The target is the ribonuclease VapC from Halobacteriales: MKVVDTTLLIDHARGEERVASYLAAHEDETLVVPTVVFQELAVGEVLARDETQAAIRNHLGAFDVRAFDVDHAYHAAVIEAKLRSAGDYDAALAADVLVGGVARSLSVPIITRNTAHFERFDDVAVEGY

The starting binder is a nanobody: QVQLVESGGGLVQAGGSLRLSCAASGRTISDYDMGWFRQAPGKERESVAAISSEKGKTHYADSVKGRFTISRDNSKNTVYLQMNSLKPEDTAVYYCAAEKGFFMVSAEYYQYWGQGTQVTVSS

Predicted structure:
């Protein structure tokens, strides 16, 4: 089981070979999509009025879109508190902190193109592709 | 690989009009969502207008709604931004951008970028 972010899903939708190679090497893995990532992908589709929720979920195929719960929220709060104590928190990190909270709660790595975004998060494992 | 080249920028008086063009090469833009972005000195790059690859749906920033019009001509592989009723706050470098997959609003997720064209609106 691994958590994916918006960058992986965009690269996948673009047909990027490095994502295809990563997925082929990990075909037995459950790949979790946090709902904040779903929201980021959906904003433009809703603005264009071209896509329904069902159509966007179908576009995500085998990726497992999961609800955000209290355990995820607690772990996101731990990440944010650590960043604030270090003077490193910025409101621009809010979505990344939520993704980090899901991964930290599940004790699984985040798979992202933007590894530097997550590497500073307390007890969050990060992988590139 | 998509290459994007903006043109049509310049100096204009407030209340005036400009038409920006973005010529694409390397690939046809028919499969791409296209956007215009702008960046004023000391500010972050912001979305101005976007047009989807399918159905030609458009989106505009609130600050330009009713004044700016995005359009595409797939036969010329070109995207346009018609800018009317220009204001000094429209002064910025304007960038054309392209992306594919999901229709994204954030500049962070756009794949291909032009060099930019300067628009200056004098009072």
């Amino acid at each position: 089981m691994k958590v994916v972010d918006t960058t992986l899903l965009i690269d996948h939708a673009r047909g990027e070979e490095r994502v295809a190679s990563y997925l082929a090497a990990h075909e037995d893995e459950t790949l979790v999509v946090p709902t904040v990532v779903f929201q980021e992908l959906a904003v433009g589709e809703v603005l264009a009025r071209d896509e329904t929720q069902a159509a966007i979920r179908n576009h995500l195929g085998a990726f497992d879109v999961r609800a955000f719960d209290v355990d995820h929220a607690y772990h996101a709060a731990v990440i944010e508190a650590k960043l604030r104590s270090a003077g490193d928190y910025d409101a621009a990190l809010a979505a990344d902190v939520l993704v980090g909270g899901v991964a930290r709660s599940l004790s699984v790595p985040i798979i992202t193109r933007n590894t530097a975004h997550f590497e500073r998060f307390d007890d969050v494992a990060v992988e590139g592709y | 690989q998509v290459q994007l080249v903006e043109s049509g920028g310049g100096l204009v008086q407030a209340g005036g009009s400009l038409r920006l063009s973005c010529a694409a090469s390397g690939r046809t833009i028919s499969d791409y969502d296209m956007g215009w972005f702008r960046q004023a000195p000391g500010k972050e790059r912001e979305s101005v207008a976007a047009i989807s690859s399918e159905k030609g749906k458009t989106h505009y920033a609130d600050s330009v709604k009713g004044r700016f019009t995005i359009s595409r001509d797939n036969s010329k592989n070109t995207v346009y931004l018609q800018m009317n009723s220009l204001k000094p706050e429209d002064t910025a470098v304007y960038y054309c951008a392209a992306e594919k997959g999901f229709f994204m609003v954030s500049a962070e997720y756009y794949q291909y970028w032009g060099q930019g064209t300067q628009v200056t609106v004098s009072s």

The site is mostly helical. One part includes the target's T6, I10, A13 and R14, and the other runs from E40 to D50, with the target's H59 nearby. The nanobody approaches mainly through CDR3, with help from CDR2, and its residues are numbered sequentially, not by an antibody scheme. All structures and binding outcomes here are computed, not measured. Every replacement is in the nanobody, and each design is built on and compared with the running best, initially the starting sequence.

The first design is F103Y/Y109F, both in CDR3. F103 lies on the target's G44 and A48 and makes backbone hydrogen bonds with G44 and E45. Y109 rests on T6 and I10, hydrogen bonds to E40, and reaches R14 through a backbone bond. The calculation strongly disfavors the pair and finds no reliable binding mode. Phenylalanine lacks the hydroxyl that can bond to E40, a plausible cause, though two residues change together.

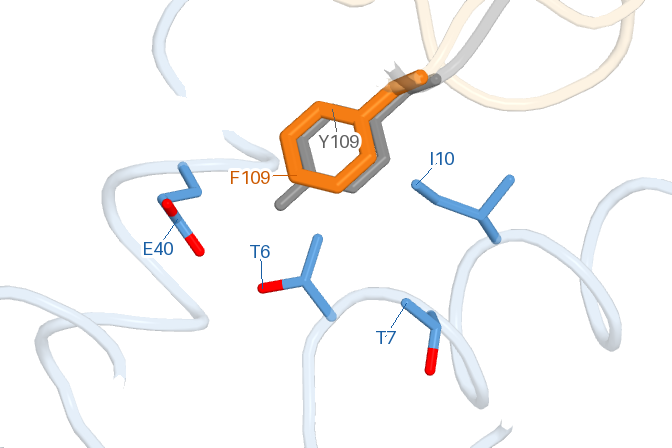
Y109F beside the target's T6, I10 and E40, with the old side chain gray, the new one orange and target residues blue. Dashes in these pictures mark polar contacts in a single prediction; the description keeps to bonds found in a majority of the models.

S52G/M104Q/Y109N alters Y109 along with CDR2's S52, which grazes the target's A48, and CDR3's M104, which sits against I10 and L41. It too is strongly disfavored, with no dependable placement. Polar amides are probably poor substitutes for side chains covering a hydrophobic patch.

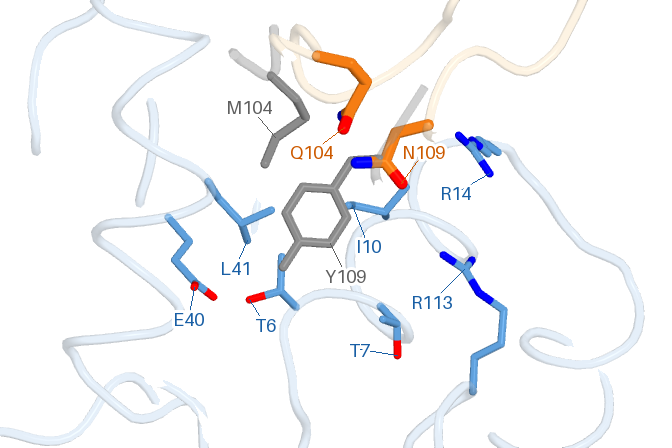
Y109N and M104Q near the target's T6, I10, E40 and L41.

K57P/F102Y/F103Y replaces CDR2's K57, which leans on the target's A48, and two adjacent CDR3 rings. F102 contacts the target's A13, L41, E45 and H59. The calculation rates this design about level with the running best, which stays. P57 loses steady contact, while Y102 adds L9 and Y103 adds L47. Some hydrogen bonds form and others disappear, including that of Y109 to E40. Both ring positions appear to have room for a hydroxyl, which points suspicion for the first design toward Y109F.

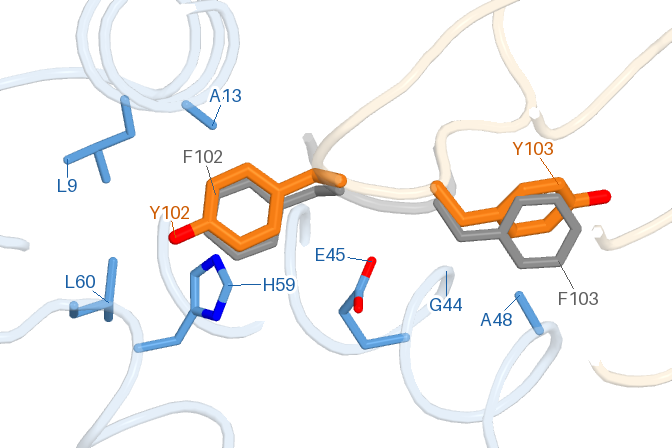
F102Y and F103Y among the target's L9, A13, G44, E45, A48 and H59.

K57N/K100R revisits the residue on the target's A48 and changes CDR3's K100, whose backbone bonds to R14. The calculation favors it, and it becomes the running best, so both replacements carry forward. N57 still touches A48 and now hydrogen bonds to its backbone. R100 keeps the old bond, adds one to the backbone of R14, and lies against that residue. Amide and guanidinium groups are good partners for exposed backbone carbonyls, and either could account for the gain.

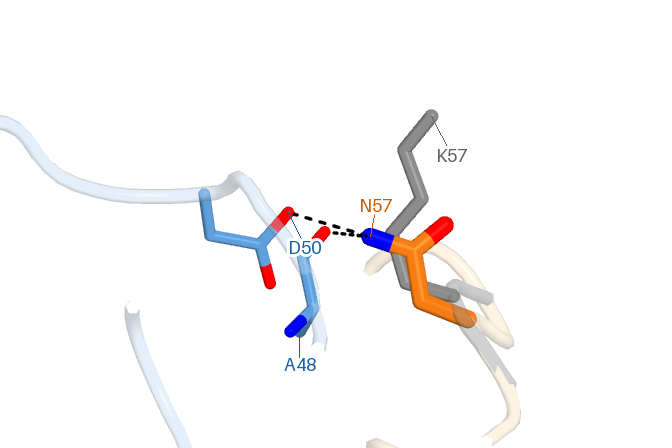
K57N beside the target's A48 and D50.

F103T/V105I/Y109L changes the rings over the target's G44 and I10, plus CDR3's V105, which touches V43. The result is strongly disfavored, and the complex cannot be modelled with confidence. Removing two aromatic side chains probably costs much of the covered surface, and leucine cannot bond to E40.

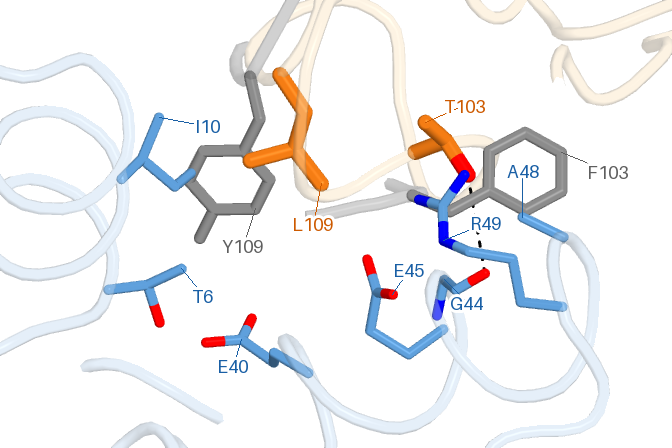
Y109L and F103T near the target's I10, E40, G44 and A48.

In S52W/R100E/G101T, S52 has no steady partner, R100 engages the target's R14, and CDR3's G101 brushes the target's A13 and H59. The calculation strongly disfavors the combination and leaves its placement uncertain. Glutamate cannot donate arginine's side-chain hydrogen bond, and the two larger residues may crowd the interface.

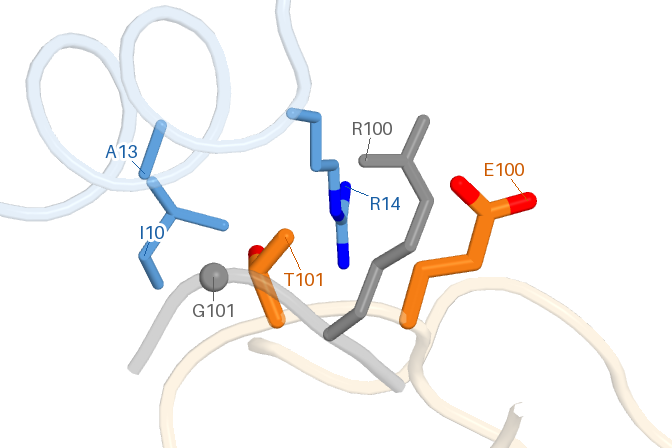
G101T and R100E near the target's I10, A13 and R14.

F103L/M104S/Q111E takes in the residues on the target's G44 and A48 and on I10 and L41, plus CDR3's Q111, which lies against R14. It is heavily disfavored, yielding no trustworthy complex. Glutamate might complement R14, but serine probably leaves I10 and L41 uncovered.

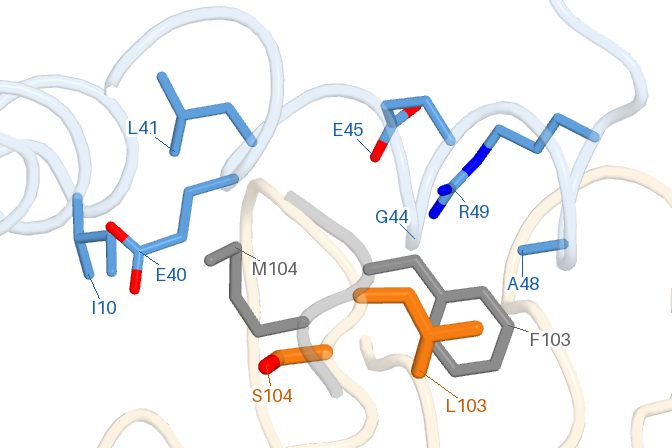
F103L and M104S near the target's I10, L41, G44 and A48.

S52G/R100N/G101R changes the non-contacting S52 and the two CDR3 residues beside the target's R14 and A13. Again the design is strongly disfavored and finds no clear position. Asparagine may be too short to stand in for R100, while arginine at 101 would bring bulk and like charge close to R14.

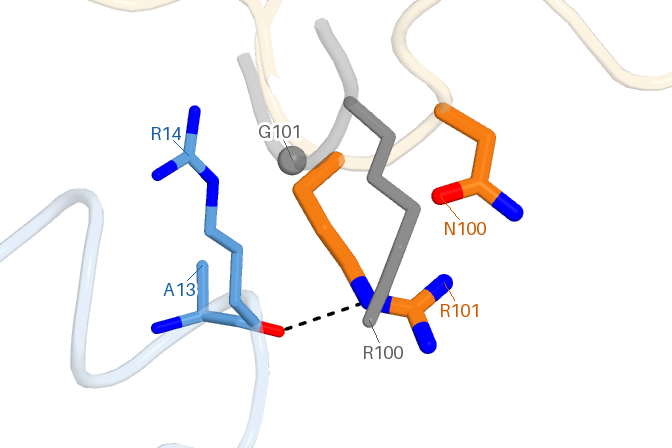
G101R and R100N beside the target's A13 and R14.

G101S/F102N pairs the lightly touching glycine with the ring that, in the running best, nestles among the target's I10, A13, L41 and H59. The calculation strongly disfavors it, with no reliable binding mode. A small polar asparagine is unlikely to fill this largely nonpolar pocket.

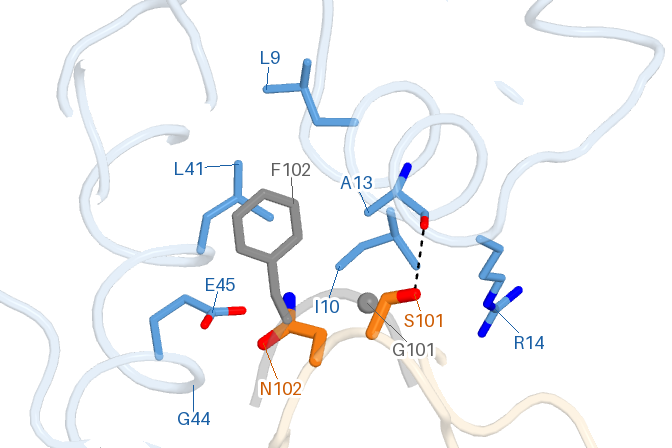
F102N and G101S near the target's I10, A13, L41 and E45.

N57K/F102L exchanges the asparagine bonded to the target's A48 and the same pocket ring. This design is also strongly disfavored and cannot be placed with confidence. Since the starting binder docks with K57, leucine is the likelier cause. The pocket seems to need a broad, flat ring as well as hydrophobicity.

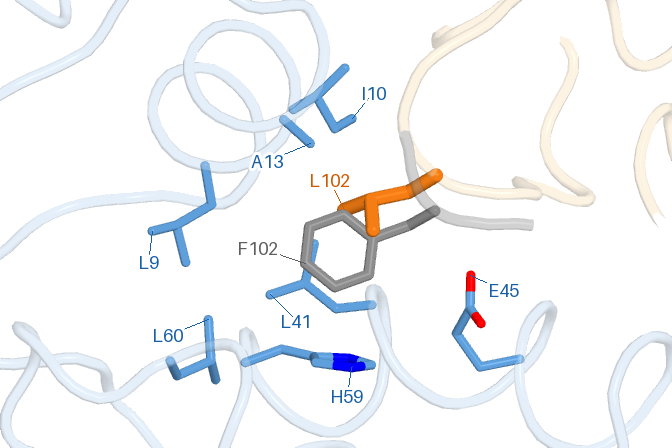
F102L among the target's I10, A13, L41 and H59.

G101I/F103Y changes the glycine near the target's A13 and the ring on G44 and A48. The calculation disfavors it, although a complex still forms in the model. I101 contacts A13 and R14, and Y103 reaches L47 but loses the backbone bond with G44. CDR2 gains contacts with A48 and R49, yet R100 loses all its contacts with R14. A side chain at 101 may displace its neighbor.

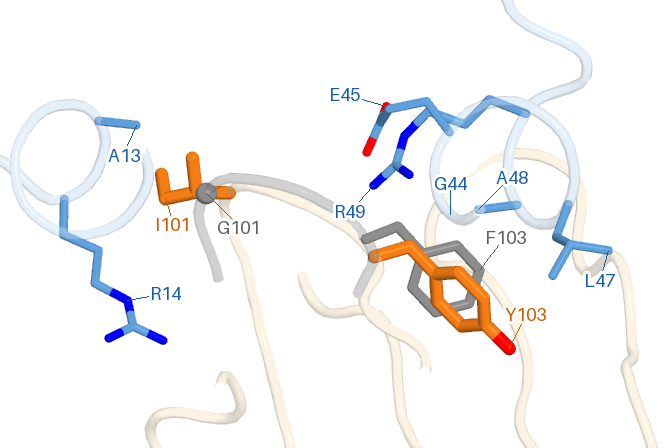
F103Y and G101I near the target's A13, R14, G44, L47 and A48.

Y109F/Q111G alters the tyrosine bonded to the target's E40 and the glutamine against R14. It is strongly disfavored, with no dependable structure. Y109F has now accompanied this result with two different partners, suggesting that the hydroxyl matters, although removing Q111's side chain may contribute.

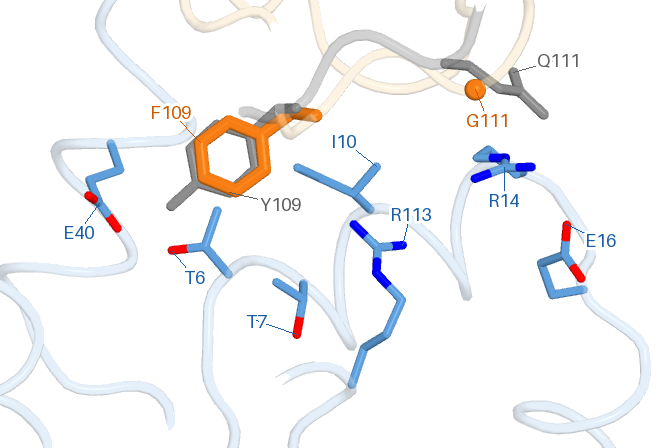
Y109F and Q111G near the target's T6, I10, R14, E16 and E40.

G101S/F102Y/F103I rewrites three consecutive residues that span the target's A13, L41 and G44. The design is disfavored by the calculation but remains docked. S101 touches I10 and A13, Y102 stays in the pocket, and I103 still covers G44 and A48, without the backbone bond to G44. R100 again loses R14, as it does beside I101, so even a small side chain at 101 may disturb the loop.

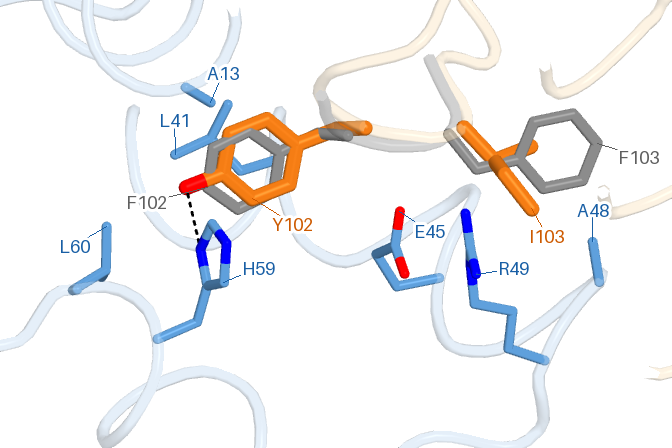
F102Y and F103I near the target's A13, L41, E45, A48 and H59.

E99D/F102K/F103I shortens CDR3's E99, which forms a salt bridge with the target's R14, and replaces the rings on L41 and G44. The calculation strongly disfavors it and offers no credible complex. Because the previous design docks with I103, and aspartate keeps its charge, a lysine in the nonpolar pocket is the leading suspect.

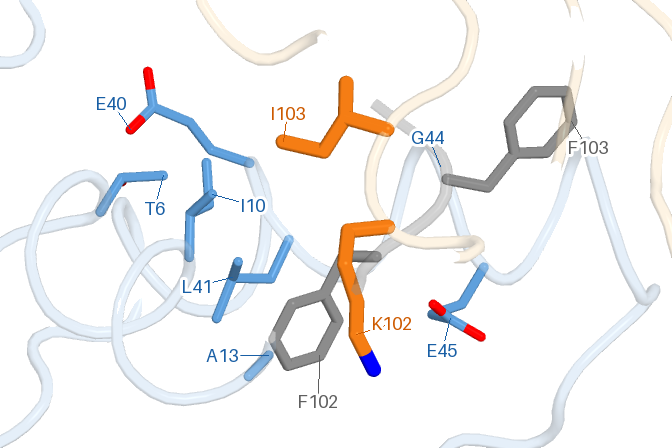
F102K and F103I near the target's I10, A13, L41, G44 and E45.

K55R/G101P/F102D combines a CDR2 lysine that has no steady contact with the glycine and ring beside the target's A13. It is strongly disfavored, and its placement is unresolved. Aspartate would bring a negative charge into the pocket near E45, and proline may distort the loop.

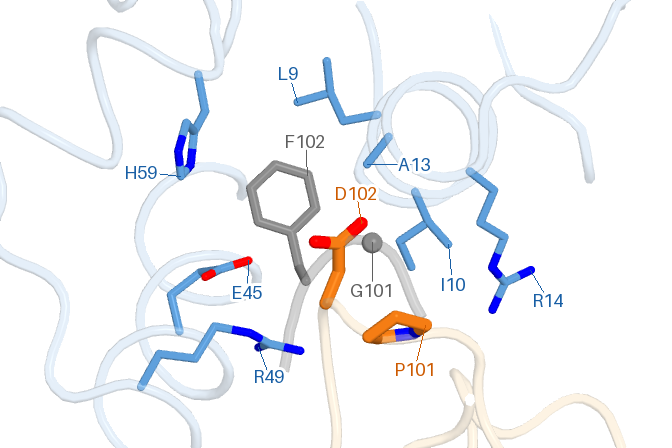
F102D and G101P near the target's I10, A13, E45 and H59.

N57S/V105Y changes the residue bonded to the target's A48 and the valine on V43. The calculation strongly disfavors the pair, giving no reliable binding mode. Serine may fall short of A48, but K57 and P57 both allow docking, so a bulky tyrosine against V43 seems the greater problem.

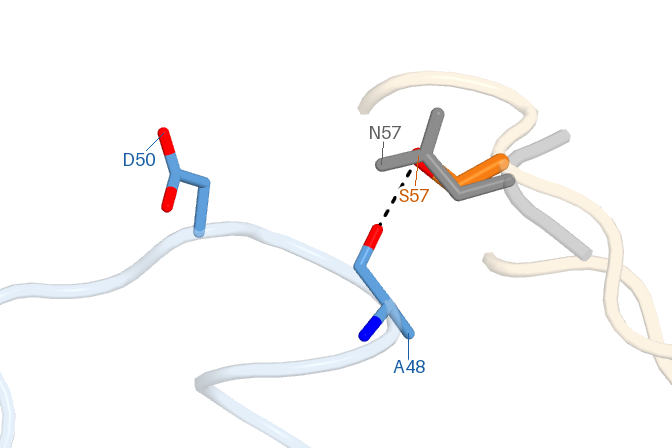
N57S beside the target's A48 and D50.

H59V/E99D/Y110W replaces the nanobody's own H59, in CDR2 against the target's L47, along with E99, paired with R14, and CDR3's Y110, which has no steady contact. The calculation strongly favors this design, and it becomes the running best with all three replacements. V59 touches both L47 and A48, D99 retains the salt bridge, and W110 only skims R14. Elsewhere, G101's backbone bonds to R49 and Q111 bonds to E16, while R100 keeps only its bond to the backbone of R14 and F103 loses its bond with G44. Valine suits the nonpolar patch, and the shorter acid may reseat CDR3, but these modest shifts neither fully explain the gain nor single out one replacement.

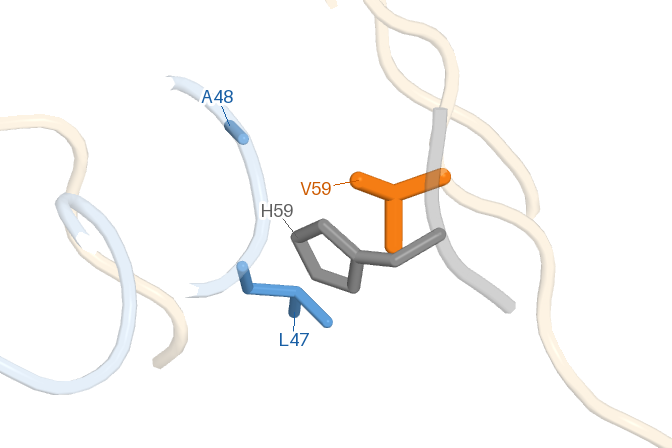
H59V against the target's L47 and A48.

D33T/V105L/Q111N changes CDR1's D33, now in a salt bridge with the target's R49, plus V105 on V43 and Q111 beside R14 and E16. It is disfavored by the calculation. L105 extends to G44 and L47, but T33 offers R49 only a hydrogen bond, N111 no longer bonds to E16, and F102 loses the target's H59. The polar losses probably outweigh the added packing.

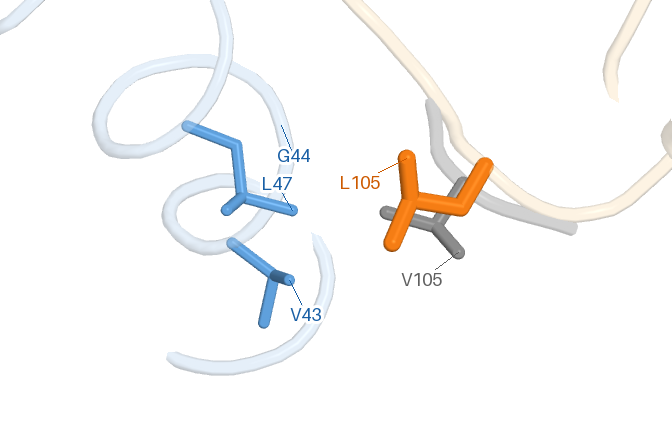
V105L against the target's V43, G44 and L47.

The best design overall, strongly favored over the start and with a confidently predicted interface, carries K57N/H59V/E99D/K100R/Y110W: QVQLVESGGGLVQAGGSLRLSCAASGRTISDYDMGWFRQAPGKERESVAAISSEKGNTVYADSVKGRFTISRDNSKNTVYLQMNSLKPEDTAVYYCAADRGFFMVSAEYWQYWGQGTQVTVSS

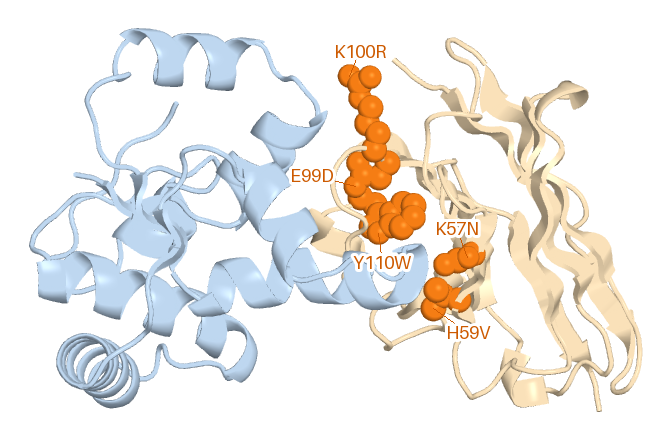
The final complex, with the target pale blue, the nanobody pale orange and side chains that differ from the start as orange spheres.

For this target, the predictions favor a hydrophobic CDR3 core. Position 102 wants an aromatic ring among the target's A13, L41, E45 and H59. Phenylalanine at 103 covers G44 and A48, with tyrosine tolerated in one combination. Methionine at 104 covers I10 and L41, and a compact valine at 105 meets V43. Tyrosine at 109 both rests on T6 and I10 and bonds to E40.

Around that core, the predictions favor aspartates at 33 and 99 facing the target's R49 and R14, arginine at 100 for the backbone of R14, and glutamine at 111 to reach E16. In CDR2, asparagine at 57 and valine at 59 suit the L47 and A48 patch. Tryptophan at 110 belongs to the best design but has no clear role.

The models argue against nonaromatic residues at 102, polar ones at 104, a large ring at 105, and replacing G101 or Y109. Because every replacement comes in a combination, these preferences are inferences from recurring patterns, and actual binding remains untested.